# Designing a nanobody against THEM4

The target is acyl-coenzyme A thioesterase THEM4 from Mycobacteriales.

Target sequence: MAETLRDDGVVFSELSCPRKDEGGRNVAHGGWTAGVLDELVGHTLLLRGEFAVTGTLTVVFHKPVPVEVPLIAETHVLRREGRRVFVSAELRLAETRTILASAEATMVKRPEDHFDRHDKWLAEELKRPAD

Starting nanobody, numbered sequentially rather than by an antibody scheme: QVQLVESGGGLVQPGGSLRLSCVASGFSSSDTFDNWFRQAPGKEREFVAGVFSSDGRTYYADSVKGRFTVSRDDAKNTVYLQMNSLKPEDTGVYYCKRIRESSGASLWGQGTQVTVSS

This is the structural model for those sequences.
């Protein structure tokens, strides 16, 4: 998969669903589609040097997503409100640009040591006596 | 020592080439996203190119696509940026950044100057 960050802030990606992620006959599993859209939403901020975690993700399945067929995806920032960044994503057939699935997400910007803090918290939490 | 060190910058004429290196120490390449950014005087830092360790996927800014190539050498814990057909607008300080995807831990390099001028 190759991705491009355009000057207008749109992230463009080329991909395909591998056969192993088939759900129904020749159709991508819905979990694969949702996972790809979540990943691409996160990449929209990573390419700007920003670390954020997904707060919400809403996926709309418009048409079956075929396996082993060239797809394109486009993501962009809708708006920003403090630490929250609203991002949209669309997954399309590469040849016809027919929309197959879409997503809207709220991303929450976090300090770059976010998971280090989680690891420390979890280690301490697991030492607590059981209730 | 945990660090990223860039090298390979310099002065080059328009149309020339440079290859930047980013050598990591104390921060493995496992499950990382490695980026190149640049910053021209008076401008904001902008994304140039990046690569994932997990599957080798690459990303490019529109302004450099087709001219720059990002790559990795995991044996040397090094990330490269091959810059061809350089233009004056490519001038700036180039920084590498590595983010571990599983933890969000990250590190910046100190930067290396690239100047494209006749």
């Amino acid at each position: 998969m190759a991705e491009t960050l355009r000057d207008d802030g749109v992230v463009f990606s080329e991909l395909s669903c591998p056969r192993k992620d088939e759900g129904g006959r020749n159709v991508a599993h819905g979990g694969w589609t949702a996972g790809v859209l979540d990943e691409l939403v996160g990449h929209t901020l990573l390419l700007r040097g920003e670390f954020a975690v997904t707060g919400t993700l809403t996926v709309v399945f418009h048409k079956p997503v075929p396996v082993e067929v060239p797809l394109i995806a486009e993501t962009h920032v809708l708006r920003r409100e403090g630490r929250r960044v609203f991002v949209s994503a669309e997954l399309r057939l590469a040849e016809t640009r027919t929309i197959l699935a879409s997503a809207e997400a709220t991303m929450v910007k976090r300090p770059e040591d976010h998971f280090d803090r989680h690891d420390k918290w979890l280690a301490e939490e697991l030492k607590r006596p059981a209730d | 020592q945990v660090q990223l060190v860039e090298s390979g910058g310099g002065l080059v004429q328009p149309g020339g080439s440079l290859r930047l290196s980013c050598v990591a120490s104390g921060f493995s390449s496992s499950d990382t996203f490695d980026n190149w950014f640049r910053q021209a005087p008076g401008k904001e830092r902008e994304f140039v190119a990046g690569v994932f360790s997990s599957d080798g996927r690459t990303y490019y800014a529109d302004s450099v696509k087709g001219r720059f190539t990002v790559s990795r050498d995991d044996a040397k814990n090094t990330v490269y940026l091959q810059m061809n057909s350089l233009k004056p607008e490519d001038t700036g300080v180039y920084y590498c950044k590595r983010i571990r995807e599983s933890s969000g831990a990250s590190l910046w390099g100190q930067g290396t100057q690239v100047t494209v001028s006749s």

All structures and binding outcomes here are computer predictions from a model of the interface, not measurements.

## CDR2 and the neighbouring loops

Round 1 changes the binder from R to K at position 57, in CDR2, where R57 forms a salt bridge with target E39. The variant is predicted to bind about as strongly as the starting design, which remains the running best. K57 keeps the salt bridge and also rests against target M1, suggesting that either positive side chain can serve here.

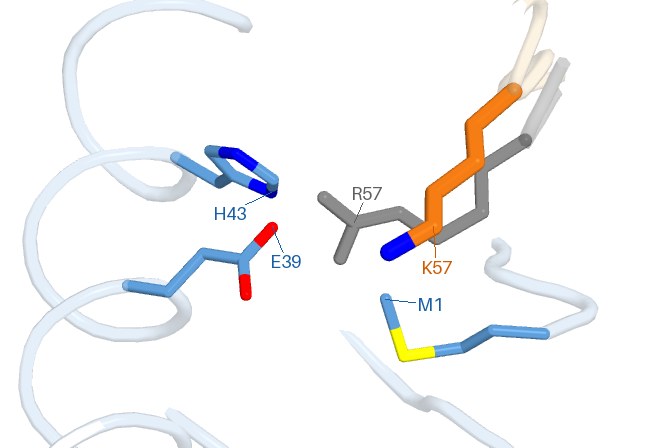
R to K at position 57 near target M1, E39 and H43, with the old side chain gray, the new one orange and target residues blue. In every panel, a dashed line is a polar contact in that particular model; some don't hold up in repeat predictions, and the text doesn't count them.

Round 2 combines F to W at position 33 in CDR1, Y to W at position 59 in CDR2, and S to D at position 103 in CDR3. F33 lies against target L46 and L47. Y59 contacts target E3, H43 and L47, hydrogen bonding to the first two, and S103 grazes target F115. With these mutations introduced, predicted affinity falls, and the starting design stays. The model cannot place the variant reliably, and no single mutation can be blamed.

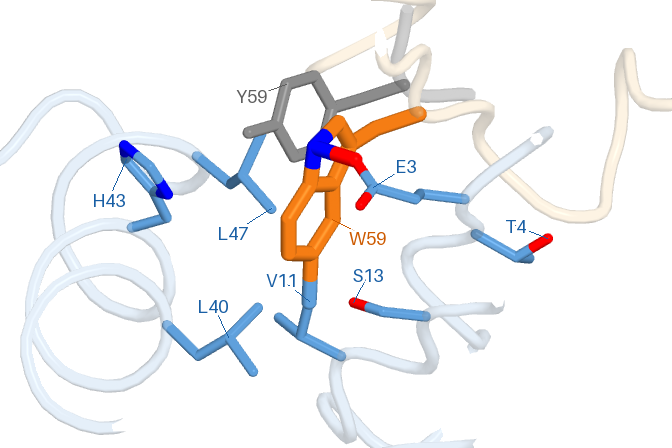
Y to W at position 59, with target residues including E3, V11, H43 and L47.

Round 3 tries G to N at position 104, a CDR3 site in slight contact with target F51, E112 and F115. With this mutation, the complex is expected to form less readily, so glycine stays. No dependable bound structure emerges. Glycine needs little room and allows unusual backbone angles, and the loop may rely on either property.

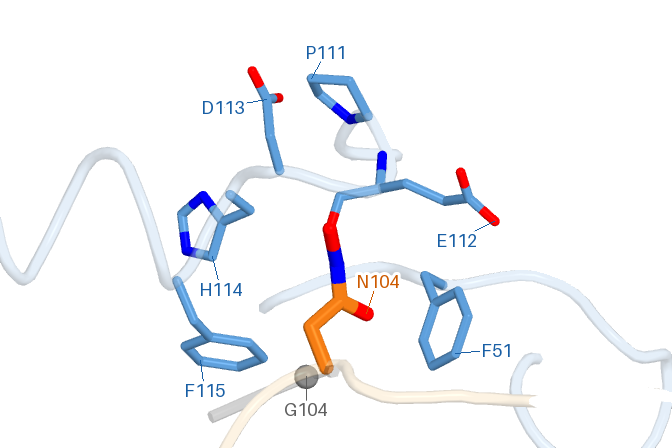
G to N at position 104, with target residues including F51, E112 and F115.

Round 4 makes T to N at position 58, Y to W at position 59, and E to L at position 101. In CDR2, T58 shares a backbone hydrogen bond with target E3, and Y59 contacts target E3, H43 and L47. In CDR3, E101 brushes target F115. The variant is predicted to bind more strongly and becomes the running best.

N58 only skims target E3. W59 retains tyrosine's neighbours and adds target V11, keeping the hydrogen bond to E3 but losing the one to H43. L101 meets target L46, and binder I99 now reaches target F51. Broader nonpolar contact plausibly explains the gain, although this round cannot divide the credit.

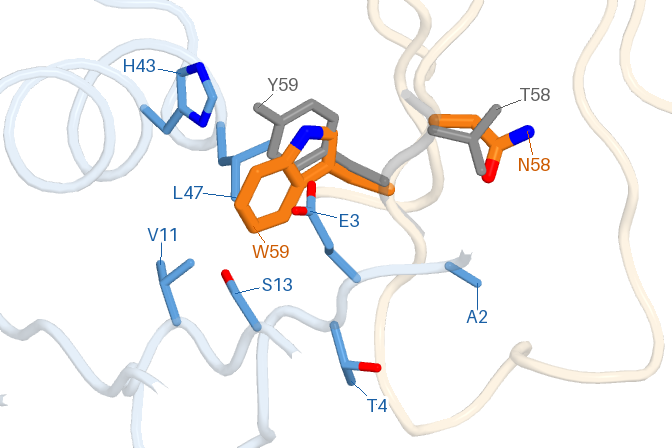
Y to W at position 59 and T to N at position 58, with target residues including E3, V11, H43 and L47.

## Around target E39 and H43

Round 5 tests R to F at position 57, replacing the binder's salt bridge partner for target E39. With phenylalanine introduced, computed affinity drops, and the mutation is discarded. The variant's placement is uncertain, but phenylalanine cannot form a salt bridge. Together with round 1, this suggests that the site favors a positive charge.

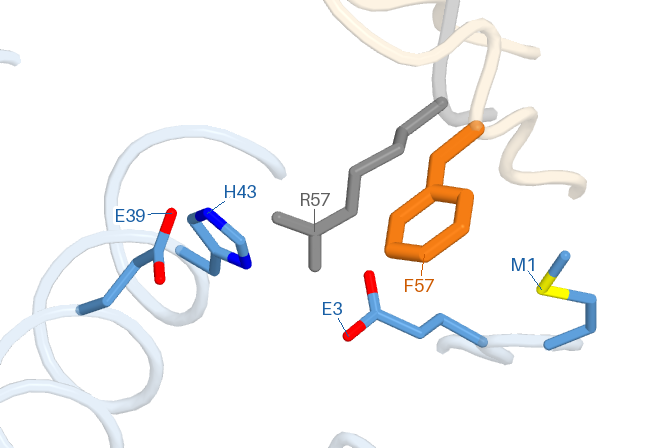
R to F at position 57, beside target M1, E3, E39 and H43.

Round 6 pairs R to K at position 57 with S to D at position 103. R57 bridges to target E39, while S103 lightly touches target F51, E112 and F115. If the binder takes both mutations, the complex is predicted to form more readily, and both are carried forward.

K57 now lies against target E3 instead of pairing with E39, D103 settles against target F115, and binder W59 picks up target T4. Lysine alone makes little difference in round 1, which hints at a role for D103, but the surrounding sequence has since changed.

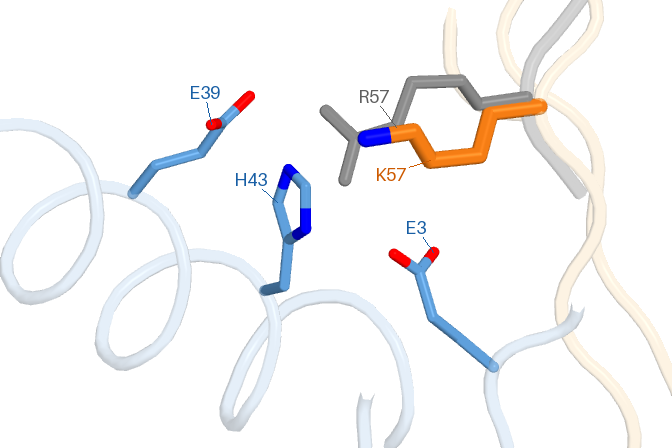
R to K at position 57, beside target E3, E39 and H43.

Round 7 introduces F to E at position 52, where the CDR2 phenylalanine rests on target H43 and L46. The variant is predicted to bind more tightly and becomes the running best. E52 hydrogen bonds to target H43, binder F33 gains contact with that histidine, and binder W59 loses target T4. A better fit around H43 may outweigh the cost of placing E52 near the negative charge of target E39.

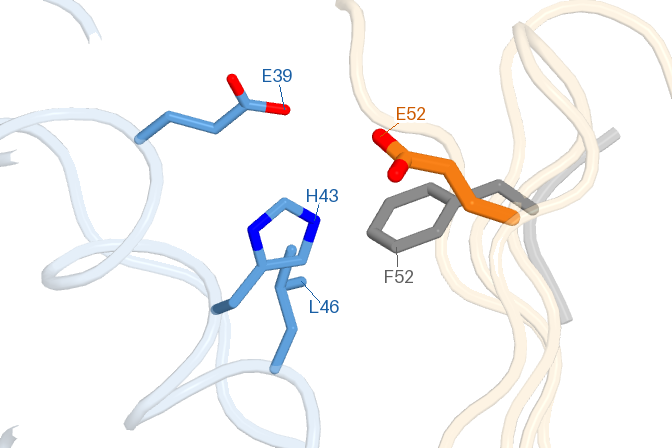
F to E at position 52, beside target E39, H43 and L46.

## CDR3 and the rim of the interface

Round 8 makes D to R at position 103 and A to R at position 105. In the running best, D103 only grazes target F51, E112 and F115, and A105 brushes E112. With both arginines introduced, predicted affinity falls sharply, and neither is kept. Yet R103 forms a salt bridge with target D116, and R105 lies against target E112. These apparently favorable contacts do not explain the loss.

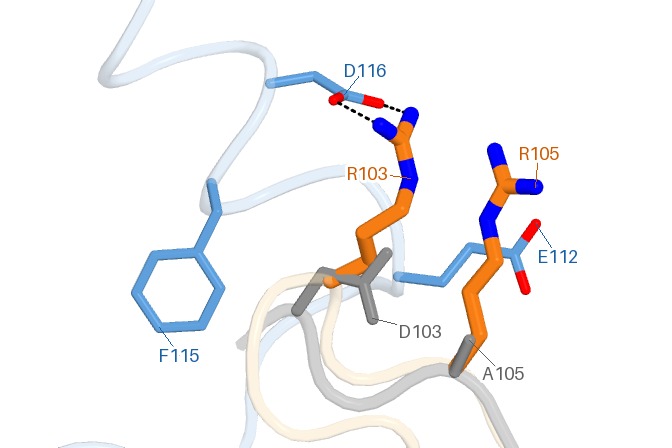
D to R at position 103 and A to R at position 105, beside target E112, F115 and D116.

Round 9 combines G to P at position 104 with S to Y at position 106. G104 skims target F51, and S106 has no consistent partner. With these mutations, the complex is expected to form far less readily, so the running best stands. The model finds no convincing arrangement. Proline may restrict a backbone that needs glycine's freedom, though tyrosine could also contribute.

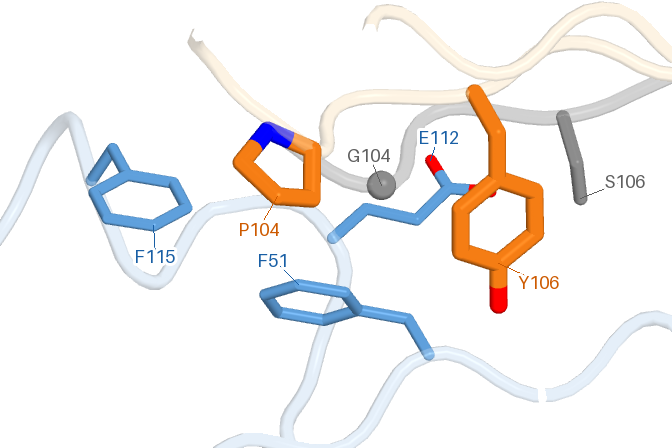
G to P at position 104 and S to Y at position 106, beside target F51, E112 and F115.

Round 10 tries N to L at position 58, a CDR2 residue in marginal contact with target E3. The variant is predicted to bind about as strongly, and N58 is retained. Leucine touches E3 just as faintly, so this side chain probably contributes little to the interface.

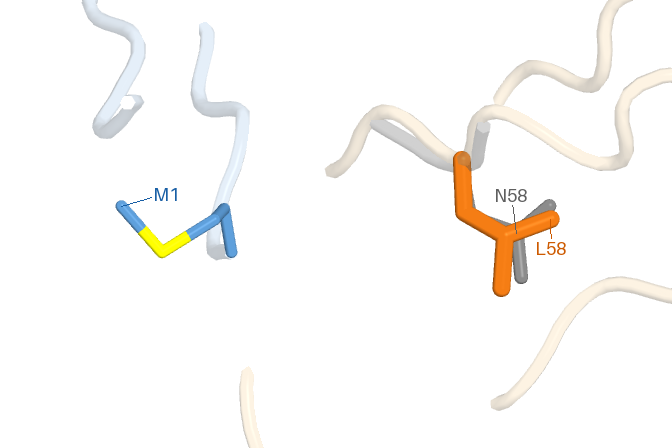
N to L at position 58, shown with target M1.

Round 11 tests G to Y at position 104, where glycine brushes target F51. With tyrosine introduced, modelled affinity drops steeply, and glycine stays. There are no reliable contacts to inspect. Since asparagine and tyrosine each fare poorly alone, the likely problem is the loss of glycine's small size or flexibility.

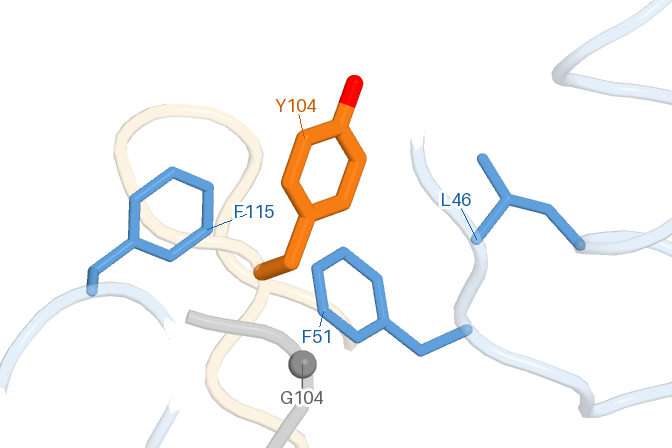
G to Y at position 104, beside target L46, F51 and F115.

## Around the target helix bearing H43, L46 and L47

Round 12 joins F to I at position 33 with A to V at position 105. F33 covers target H43, L46 and L47, while A105 grazes target E112. If the binder undergoes both mutations, the complex is predicted to form much less readily, and both are dropped. The binding geometry is unresolved. Isoleucine may cover the helix less well than an aromatic ring, or valine may disturb CDR3.

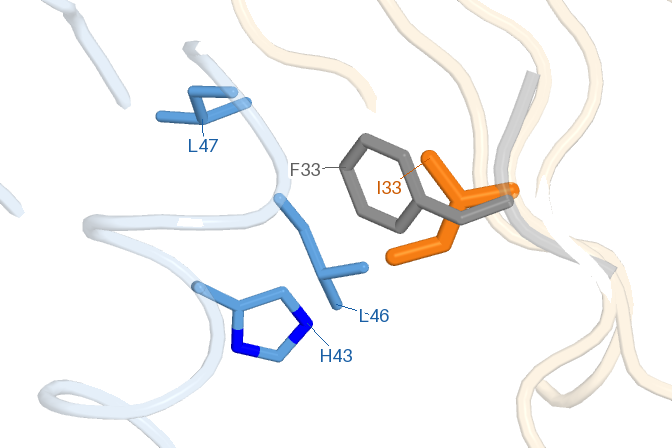
F to I at position 33, overlaid on the earlier design's pose, with target H43, L46 and L47.

Round 13 makes only F to W at position 33, changing the ring that contacts target H43, L46 and L47. The variant is predicted to bind more strongly and becomes the running best. W33 touches the same residues, perhaps covering them more fully, while binder E52 loses its hydrogen bond to target H43.

All three mutations rejected together in round 2 are now in the running best. Their effect apparently depends on the rest of the sequence.

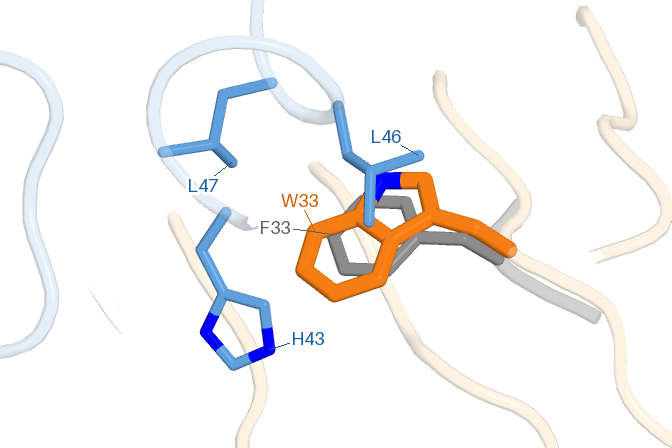
F to W at position 33, beside target H43, L46 and L47.

Round 14 combines N to T at position 58, G to L at position 104, and A to L at position 105. The old residues lightly touch target E3, F51 and E112, respectively. With these mutations introduced, computed affinity falls a long way, and none is kept. No trustworthy structure results. Losing G104 is a reasonable suspect given rounds 3 and 11, but it is not isolated here.

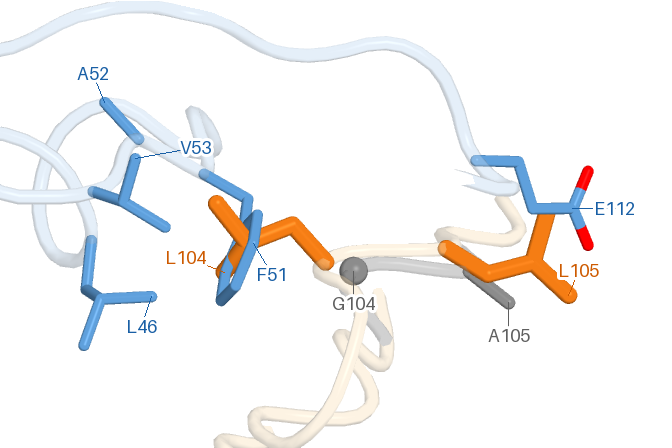
G to L at position 104 and A to L at position 105, overlaid on the earlier design's pose near target L46, F51 and E112.

Round 15 makes L to F at position 101 and G to R at position 104. L101 rests on target L46, and G104 skims target F51. With this pair, the complex is expected to form far less readily, leaving the running best unchanged. The model cannot settle on a placement. The result again fits a need for glycine and leaves the effect of F101 unknown.

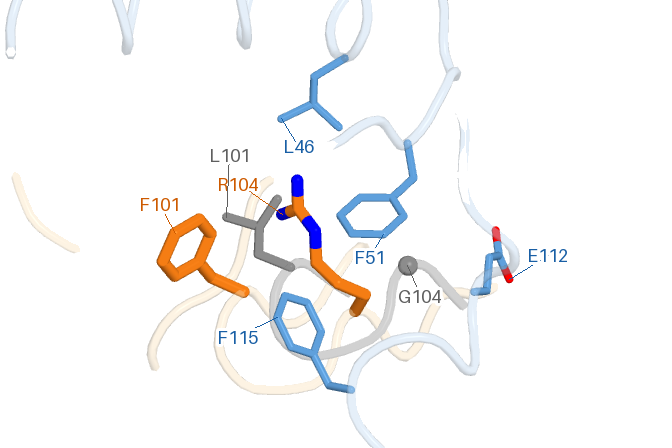
G to R at position 104 and L to F at position 101, beside target L46, F51, E112 and F115.

Round 16 tests W to Y at position 59, where tryptophan now contacts target E3, V11, L40, H43 and L47. The variant is predicted to bind less strongly, so W59 stays. Tyrosine gains a hydrogen bond to target H43 but no longer reaches L40. In this setting, the larger ring's coverage seems to matter more than the added bond.

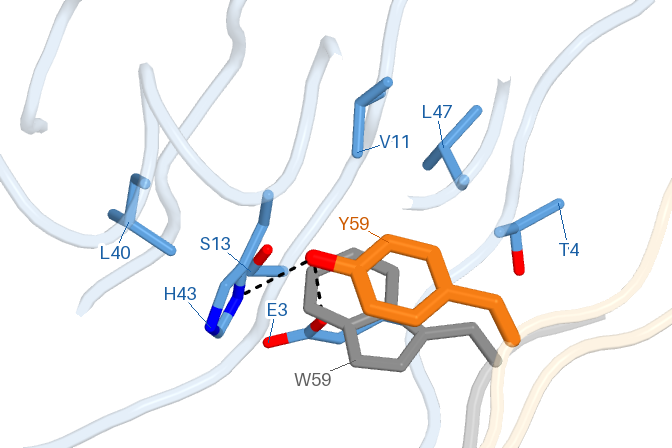
W to Y at position 59, with target residues including E3, V11, L40, H43 and L47.

## The interface as a whole

The best design overall comes from round 13 and is predicted to bind far better than the start, with a confidently modelled interface. Its new residues are W33, E52, K57, N58, W59, L101 and D103.

Final sequence: QVQLVESGGGLVQPGGSLRLSCVASGFSSSDTWDNWFRQAPGKEREFVAGVESSDGKNWYADSVKGRFTVSRDDAKNTVYLQMNSLKPEDTGVYYCKRIRLSDGASLWGQGTQVTVSS

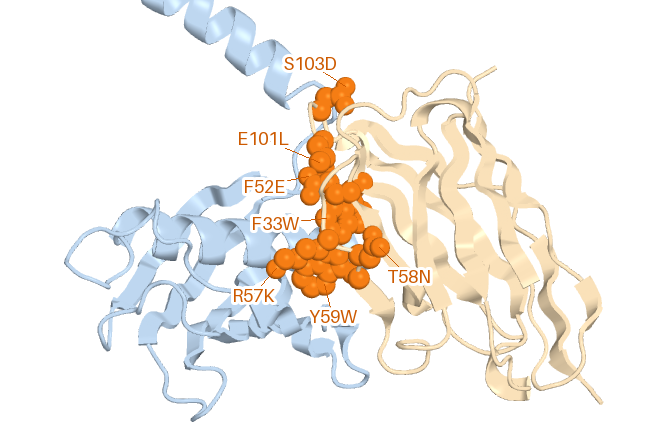
The final complex, with the target pale blue, the binder pale orange and side chains that differ from the start as orange spheres.

The predictions favor broad aromatic coverage of the target helix bearing H43, L46 and L47, with tryptophan at binder positions 33 and 59 each supported by a single mutation. Nonpolar I99 and L101 extend the binder's coverage around target L46 and F51. The framework, untested here, also takes part: F37 meets target R48 and G49, F47 meets target L5 and L47, and Y60 and D62 make backbone hydrogen bonds near the target's N terminus.

Among polar binder residues, the predictions favor glutamate over phenylalanine at position 52 and a positive side chain at position 57. In the final model, K57 forms a salt bridge with target E3 and hydrogen bonds to target S13 and the E14 backbone. Binder position 58 appears tolerant, and D103 is accommodated against target F115.

The predictions also favor keeping the binder's G104 and, less certainly, small residues at positions 105 and 106, which are only changed alongside other sites. They argue against replacing that glycine, putting phenylalanine at position 57, or placing arginines at both 103 and 105, even when a new salt bridge results.